Student: The binder covers an acidic, loop-rich surface, dotted with aromatic side chains, on a DUF6630 domain-containing protein from Candidatus Collierbacteria.

The target is: MRLTQSERKAIFDQALGANKSFGVDWNFDAEDVAFNIKQVVPHLDINGVRPKQINGDWIEIVTIEGKDYQFNLDSEIKPLEIVGKANLHLKSTGQTFVLFDSKDDEYCFILISLSELPEYLEKGFIEI

The starting 64-residue minibinder is: QEDLERILRVFRRKLRRILRRFREFLREAGGPKGPRSLVEIYRRKFRRLFRRFREALERFAEDQ

Structure prediction before any mutation:
């Protein structure tokens, strides 16, 4: 059953207290997003590097489990893109982030077991 | 219960973050092309921040 916005926010806040969620805004750079992912998933080999120019474009690189992913510095959905790549690696250990749409200027992610995904989607959380 | 003080606090926090990262990356950007394209990217980020702030103030004013 779909929950209300307040009920989903309560789930996000409870997860925050349990160190299973984090929030960033569109303005966080890749290094900050990777740091936040690392705090929630300490066993994931993830890190971001500062922006650099590649072929005239400003690019940020996040390395996850030895694989490099490139993101445009100017992307307004970059936190969503980065967590999406992290999910590719988390699913091998039965985990995934889902998105709580805060209706605000912030991306809110919750780490759940993959077996819980259908329940979270039914409640109105968003698959990444 | 949204209030004006919270809106201002959030805006100032986000502004400080953008400014800090901008200054930090500017110090590392070398050559004439690097600073210019970086400046343009951050100019767009500042415009978005100010637009979102104005929209929040408009919603607050309408809820009074």
């Amino acid at each position: 059953m779909r929950l209300t916005q307040s009920e989903r926010k309560a789930i996000f806040d409870q997860a925050l207290g349990a160190n299973k969620s984090f929030g960033v805004d569109w303005n966080f750079d890749a290094e900050d997003v990777a740091f936040n992912i690392k705090q929630v998933v300490p066993h994931l080999d993830i890190n971001g590097v500062r922006p650099k120019q590649i072929n005239g474009d400003w690019i940020e690189i996040v390395t996850i489990e030895g694989k490099d992913y490139q993101f445009n510095l100017d992307s307004e959905i970059k936190p969503l893109e980065i967590v999406g790549k992290a999910n590719l690696h988390l699913k091998s250990t039965g985990q995934t982030f889902v998105l709580f749409d805060s209706k605000d200027d912030e991306y809110c992610f919750i780490l759940i077991s993959l077996s819980e995904l259908p329940e979270y989607l039914e409640k109105g959380f968003i698959e990444i | 219960q949204e209030d004006l003080e919270r809106i201002l606090r959030v805006f100032r926090r986000k502004l400080r973050r953008i400014l800090r990262r901008f200054r930090e990356f500017l110090r590392e950007a070398g050559g004439p092309k690097g600073p210019r394209s970086l400046v343009e990217i951050y100019r767009r980020k500042f415009r978005r921040l100010f637009r979102r702030f104005r929209e929040a103030l408009e919603r607050f004013a309408e809820d009074q």

How do they meet?

Tutor: Two binder helices, rich in arginine and lysine, lie across that surface. Every structure here is computed, and every verdict on binding is a prediction rather than a measurement. Each round is compared with the baseline, the best design so far.

Student: What does R17M+E24Q+R52E do?

Tutor: It is predicted to be deleterious and is dropped. These binder residues originally form salt bridges with target Asp32, Arg50 and Asp105, respectively. The swaps remove or reverse their charges, and the binder can no longer be placed reliably. No single swap can be blamed.

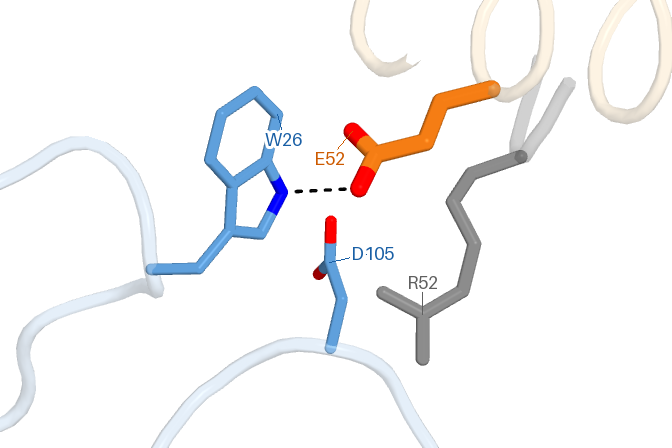
R52E near target Trp26 and Asp105, with the old side chain gray, the new one orange and target residues blue. Dashes in these pictures mark polar contacts in a single prediction; some don't hold up in repeat predictions, and the text doesn't count them.

Student: And R17Y?

Tutor: Computed binding goes up, making this the baseline. On the first helix, arginine touches target Phe28 and pairs with Asp32. Tyrosine rests against both and hydrogen-bonds to Asp32 and the Asp29 backbone. A ring with a hydroxyl seems to suit this partly aromatic, partly polar spot.

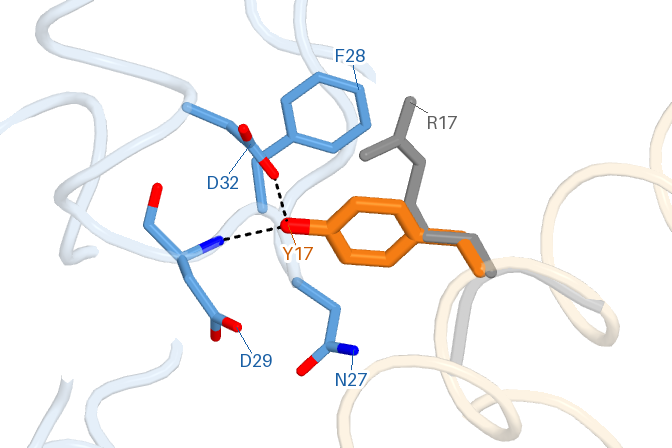
R17Y with target Asn27, Phe28, Asp29 and Asp32.

Student: What about K14S?

Tutor: It is predicted to be neutral, so lysine stays. Salt bridges to target Asp25 and Asp105 give way to serine hydrogen bonds with Asp25 and Asn27, apparently an even trade.

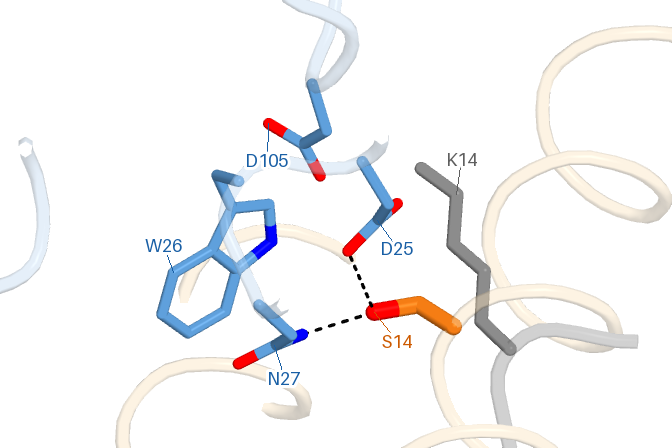
K14S with target Asp25, Trp26, Asn27 and Asp105.

Student: How does I18L fare?

Tutor: Computed binding holds steady, as does the baseline. Both side chains, equal in size and nonpolar, lean on target Asn27.

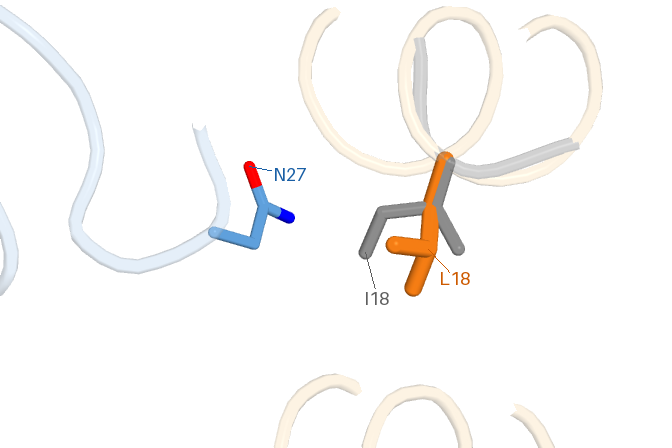
I18L beside target Asn27.

Student: And R21E?

Tutor: It is predicted to destabilize the complex severely and is discarded. Arginine pairs with target Asp29 and Glu31, whereas glutamate puts a negative charge near Asp32. The binder shifts, and its Tyr17 loses both hydrogen bonds. Repulsion from this acidic cluster is the likely cause.

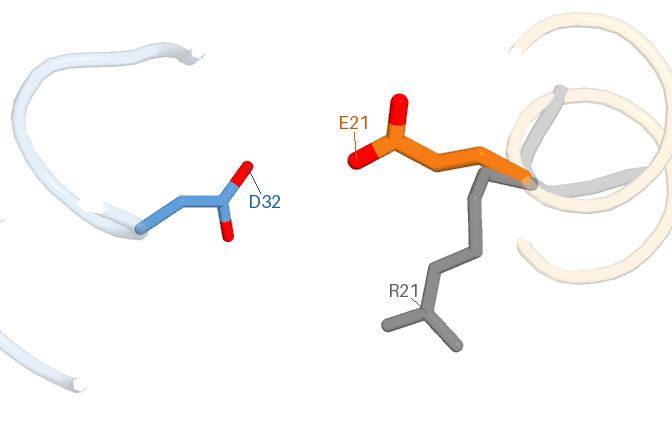
R21E near target Asp32, with the old binder laid onto the new pose.

Student: What happens with I41S?

Tutor: It underperforms in silico, so isoleucine stays. From the second helix, isoleucine reaches target Trp58, Leu73 and Asp74, while serine reaches only Asp74. It is probably too small and polar to cover the two hydrophobic residues.

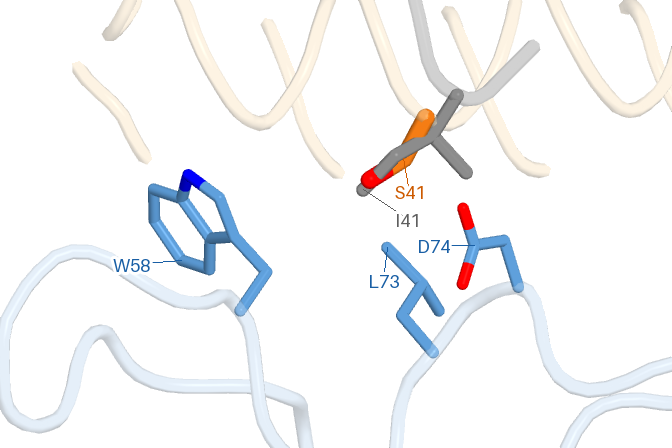
I41S with target Trp58, Leu73 and Asp74.

Student: What about V10Q?

Tutor: This swap is predicted to be beneficial and joins the baseline. Valine has no lasting target contact, but the longer, polar glutamine hydrogen-bonds to target Asp104. Nearby, binder Arg13 gains a salt bridge to target Asp25, and binder Lys14 engages target Asn27, so the benefit may be spread along the helix.

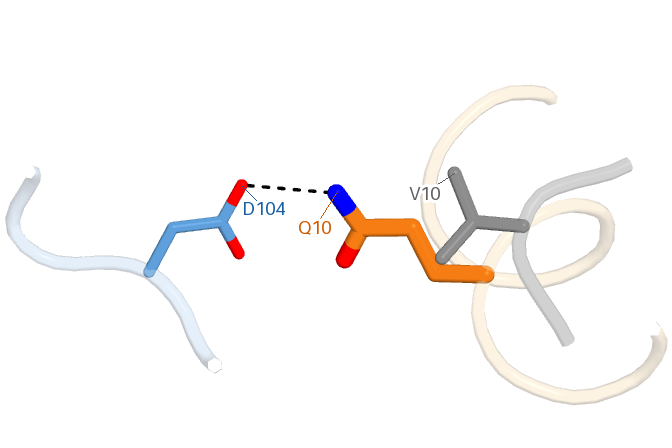
V10Q beside target Asp104.

Student: And K14S on this baseline?

Tutor: Computed binding is about unchanged, and lysine remains. Its contacts with target Asp25, Trp26, Asn27 and Asp105 shrink to serine's hydrogen bonds with Asp25 and Asn27. Touching more residues need not mean better predicted binding.

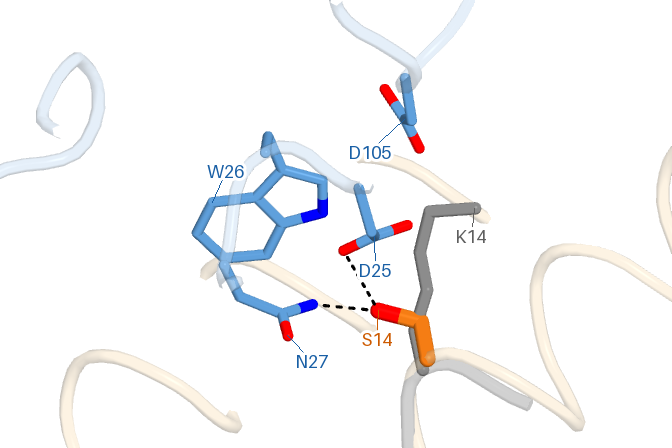
K14S among target Asp25, Trp26, Asn27 and Asp105.

Student: What does G31D do?

Tutor: The prediction is neutral, and the swap is not kept. In the loop between the binder's helices, neither residue makes a steady target contact.

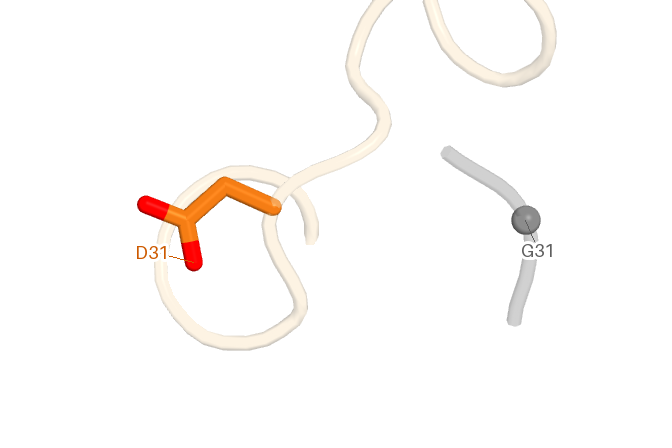
G31D, with the old binder laid onto the new pose and no target residue close enough to draw.

Student: And R6M+Y17S?

Tutor: Computed binding goes down sharply, so the baseline stands. Methionine cannot form arginine's salt bridge to target Asp104, and serine lacks the ring that lies against target Asn27, Phe28 and Asp32. No dependable placement emerges, and the two effects cannot be separated.

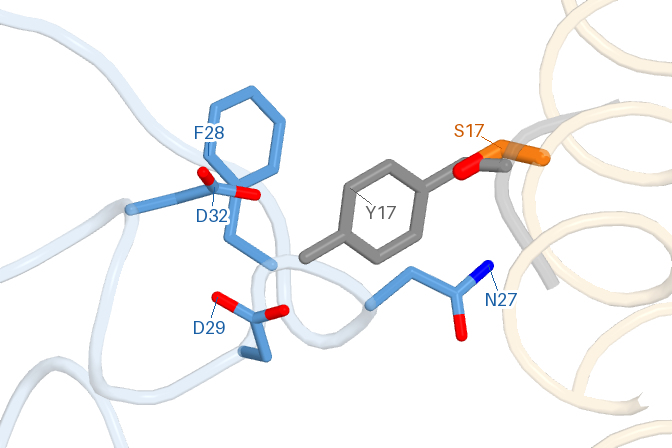
Y17S with target Asn27, Phe28, Asp29 and Asp32.

Student: How about F25Y+Y42F?

Tutor: The pair outperforms in silico and becomes the baseline. Binder Tyr25 keeps phenylalanine's contacts with target Asp29, Pro51 and Leu73, loses Arg50, and adds a hydrogen bond to Asp29. Binder residue 42, on the second helix, only grazes the target either way. The new bond is a plausible contributor, though neither swap is tested alone.

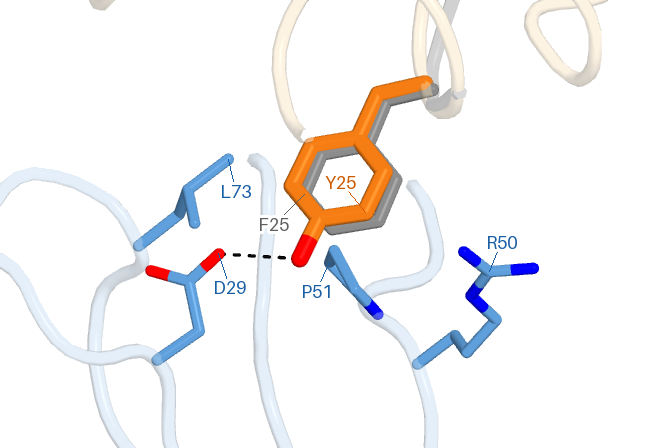
F25Y with target Asp29, Arg50, Pro51 and Leu73.

Student: And Q10N+G34A?

Tutor: Together they are predicted to be neutral and are left out. The shorter asparagine loses the hydrogen bond to target Asp104. In the binder's loop, alanine gives up glycine's faint contact with target Gln53 and Trp58, while binder Pro35 settles against Trp58. Either these changes offset each other or that hydrogen bond matters little by itself.

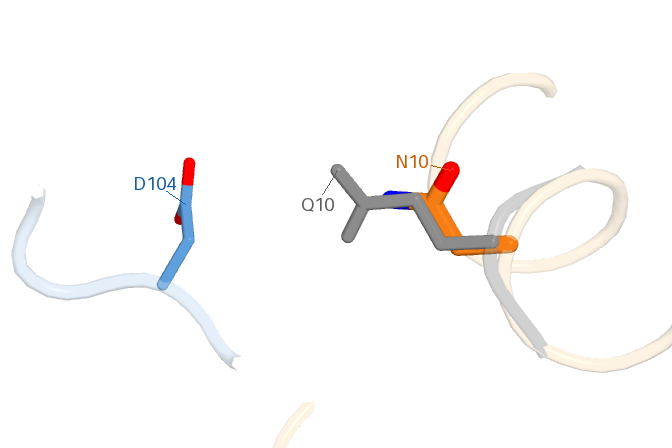
Q10N beside target Asp104.

Student: What does I18L do here?

Tutor: It ties with the baseline in silico and is not adopted. Leucine again simply takes over isoleucine's contact with target Asn27.

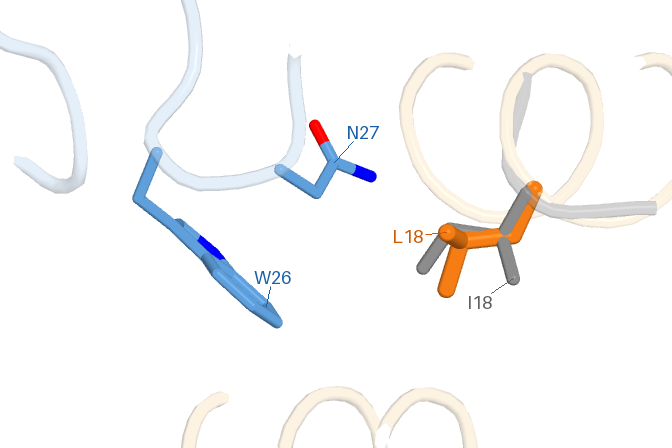
I18L with target Trp26 and Asn27.

Student: And R44H+R52K?

Tutor: The prediction is deleterious, so both second-helix arginines stay. Histidine loses the salt bridge to target Asp74. Lysine still touches target Asp105, but loses arginine's salt bridges to Glu76 and Asp105 and its contact with Trp26. Arginine's reach and broad charged tip may matter, although the blame cannot be divided.

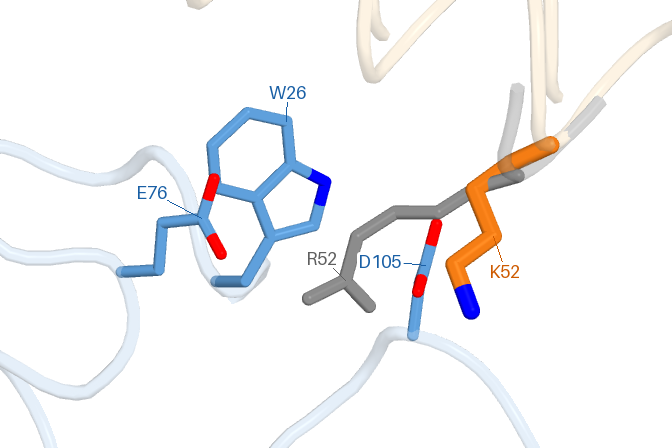
R52K with target Trp26, Glu76 and Asp105.

Student: What about Y17P?

Tutor: It underperforms badly in silico and is dropped. All of tyrosine's contacts vanish, and binder Arg6, Gln10 and Arg13 lose their links to target Asp104 and Asp25. Proline lacks a backbone hydrogen-bond donor, so it probably disturbs the helix as well.

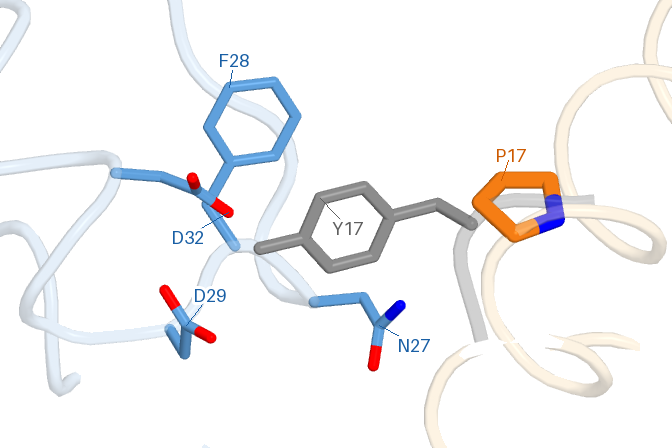
Y17P with target Asn27, Phe28, Asp29 and Asp32.

Student: And K14S+E28D+G34A?

Tutor: The trio is predicted to stabilize the complex and becomes the baseline. Serine again hydrogen-bonds to target Asp25 and Asn27. Binder Asp28 keeps the salt bridge to target Arg50 with a shorter side chain, and binder Tyr25 now touches that arginine. Alanine makes no steady contact, but binder Pro35 meets target Trp58. K14S alone looks neutral on earlier baselines, and the contacts do not reveal which swap deserves credit.

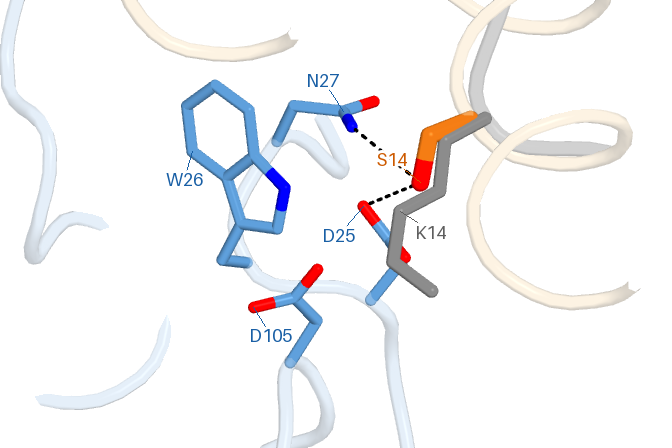
K14S alongside target Asp25, Trp26, Asn27 and Asp105.

Student: What does F22L+L49T do?

Tutor: Computed binding stays about level, so neither is kept. Binder residue 22 has no steady target contact in either form. On the second helix, threonine trades leucine's contact with target Trp26 for a hydrogen bond to Asn27, while binder Arg52 loses its salt bridge to target Glu76.

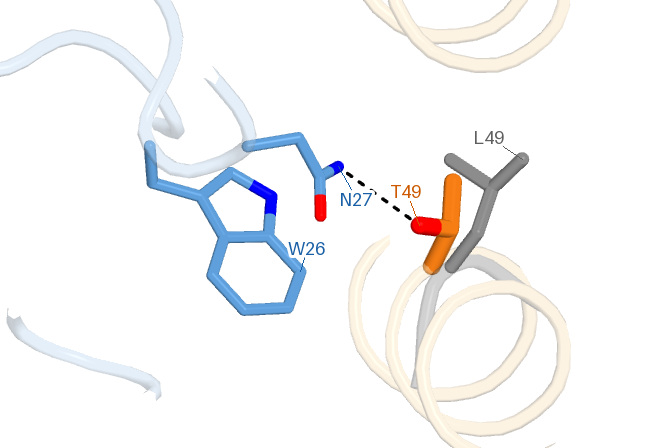
L49T with target Trp26 and Asn27.

Student: And L49T alone?

Tutor: It is also predicted to be neutral, and leucine stays. The same contacts are exchanged, suggesting that the new hydrogen bond roughly repays the losses.

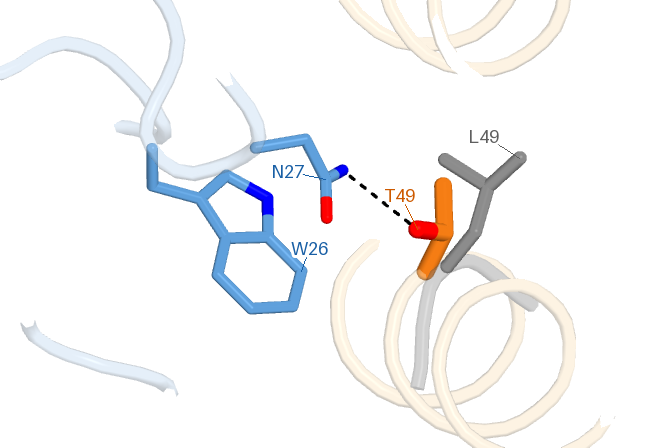
L49T beside target Trp26 and Asn27.

Student: Which design comes out best?

Tutor: The one carrying V10Q+K14S+R17Y+F25Y+E28D+G34A+Y42F, which far outperforms the start in silico and has a confidently predicted interface.

Its sequence is: QEDLERILRQFRRSLRYILRRFREYLRDAGGPKAPRSLVEIFRRKFRRLFRRFREALERFAEDQ

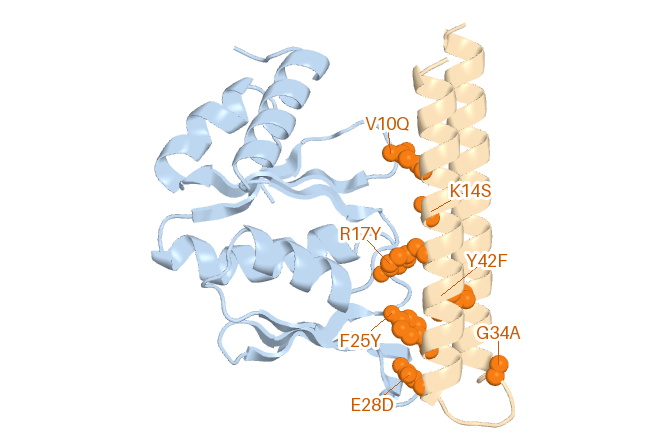
The whole final complex, with the target pale blue, the binder pale orange and side chains that differ from the start as orange spheres.

Student: So what does this target want from a binder?

Tutor: The predictions favor positive charge facing its acidic residues. Binder Arg21 belongs by the target's Asp29, Glu31 and Asp32 cluster and, on evidence from paired swaps, binder Arg44 and Arg52 by target Asp74, Glu76 and Asp105. Target Arg50 is the exception, met by acidic side chains at binder positions 24 and 28.

They also favor tyrosine at binder position 17, combining ring contact with hydrogen bonds, and a hydrophobic residue such as isoleucine at 41, against target Trp58 and Leu73. Glutamine is preferred to valine at 10, and tyrosine at 25 is promising but not tested alone. Positions 14, 18, 31 and 49 tolerate the swaps tried.

They argue against an acid at 21, proline at 17, a small polar residue at 41, and giving up several salt bridges at once.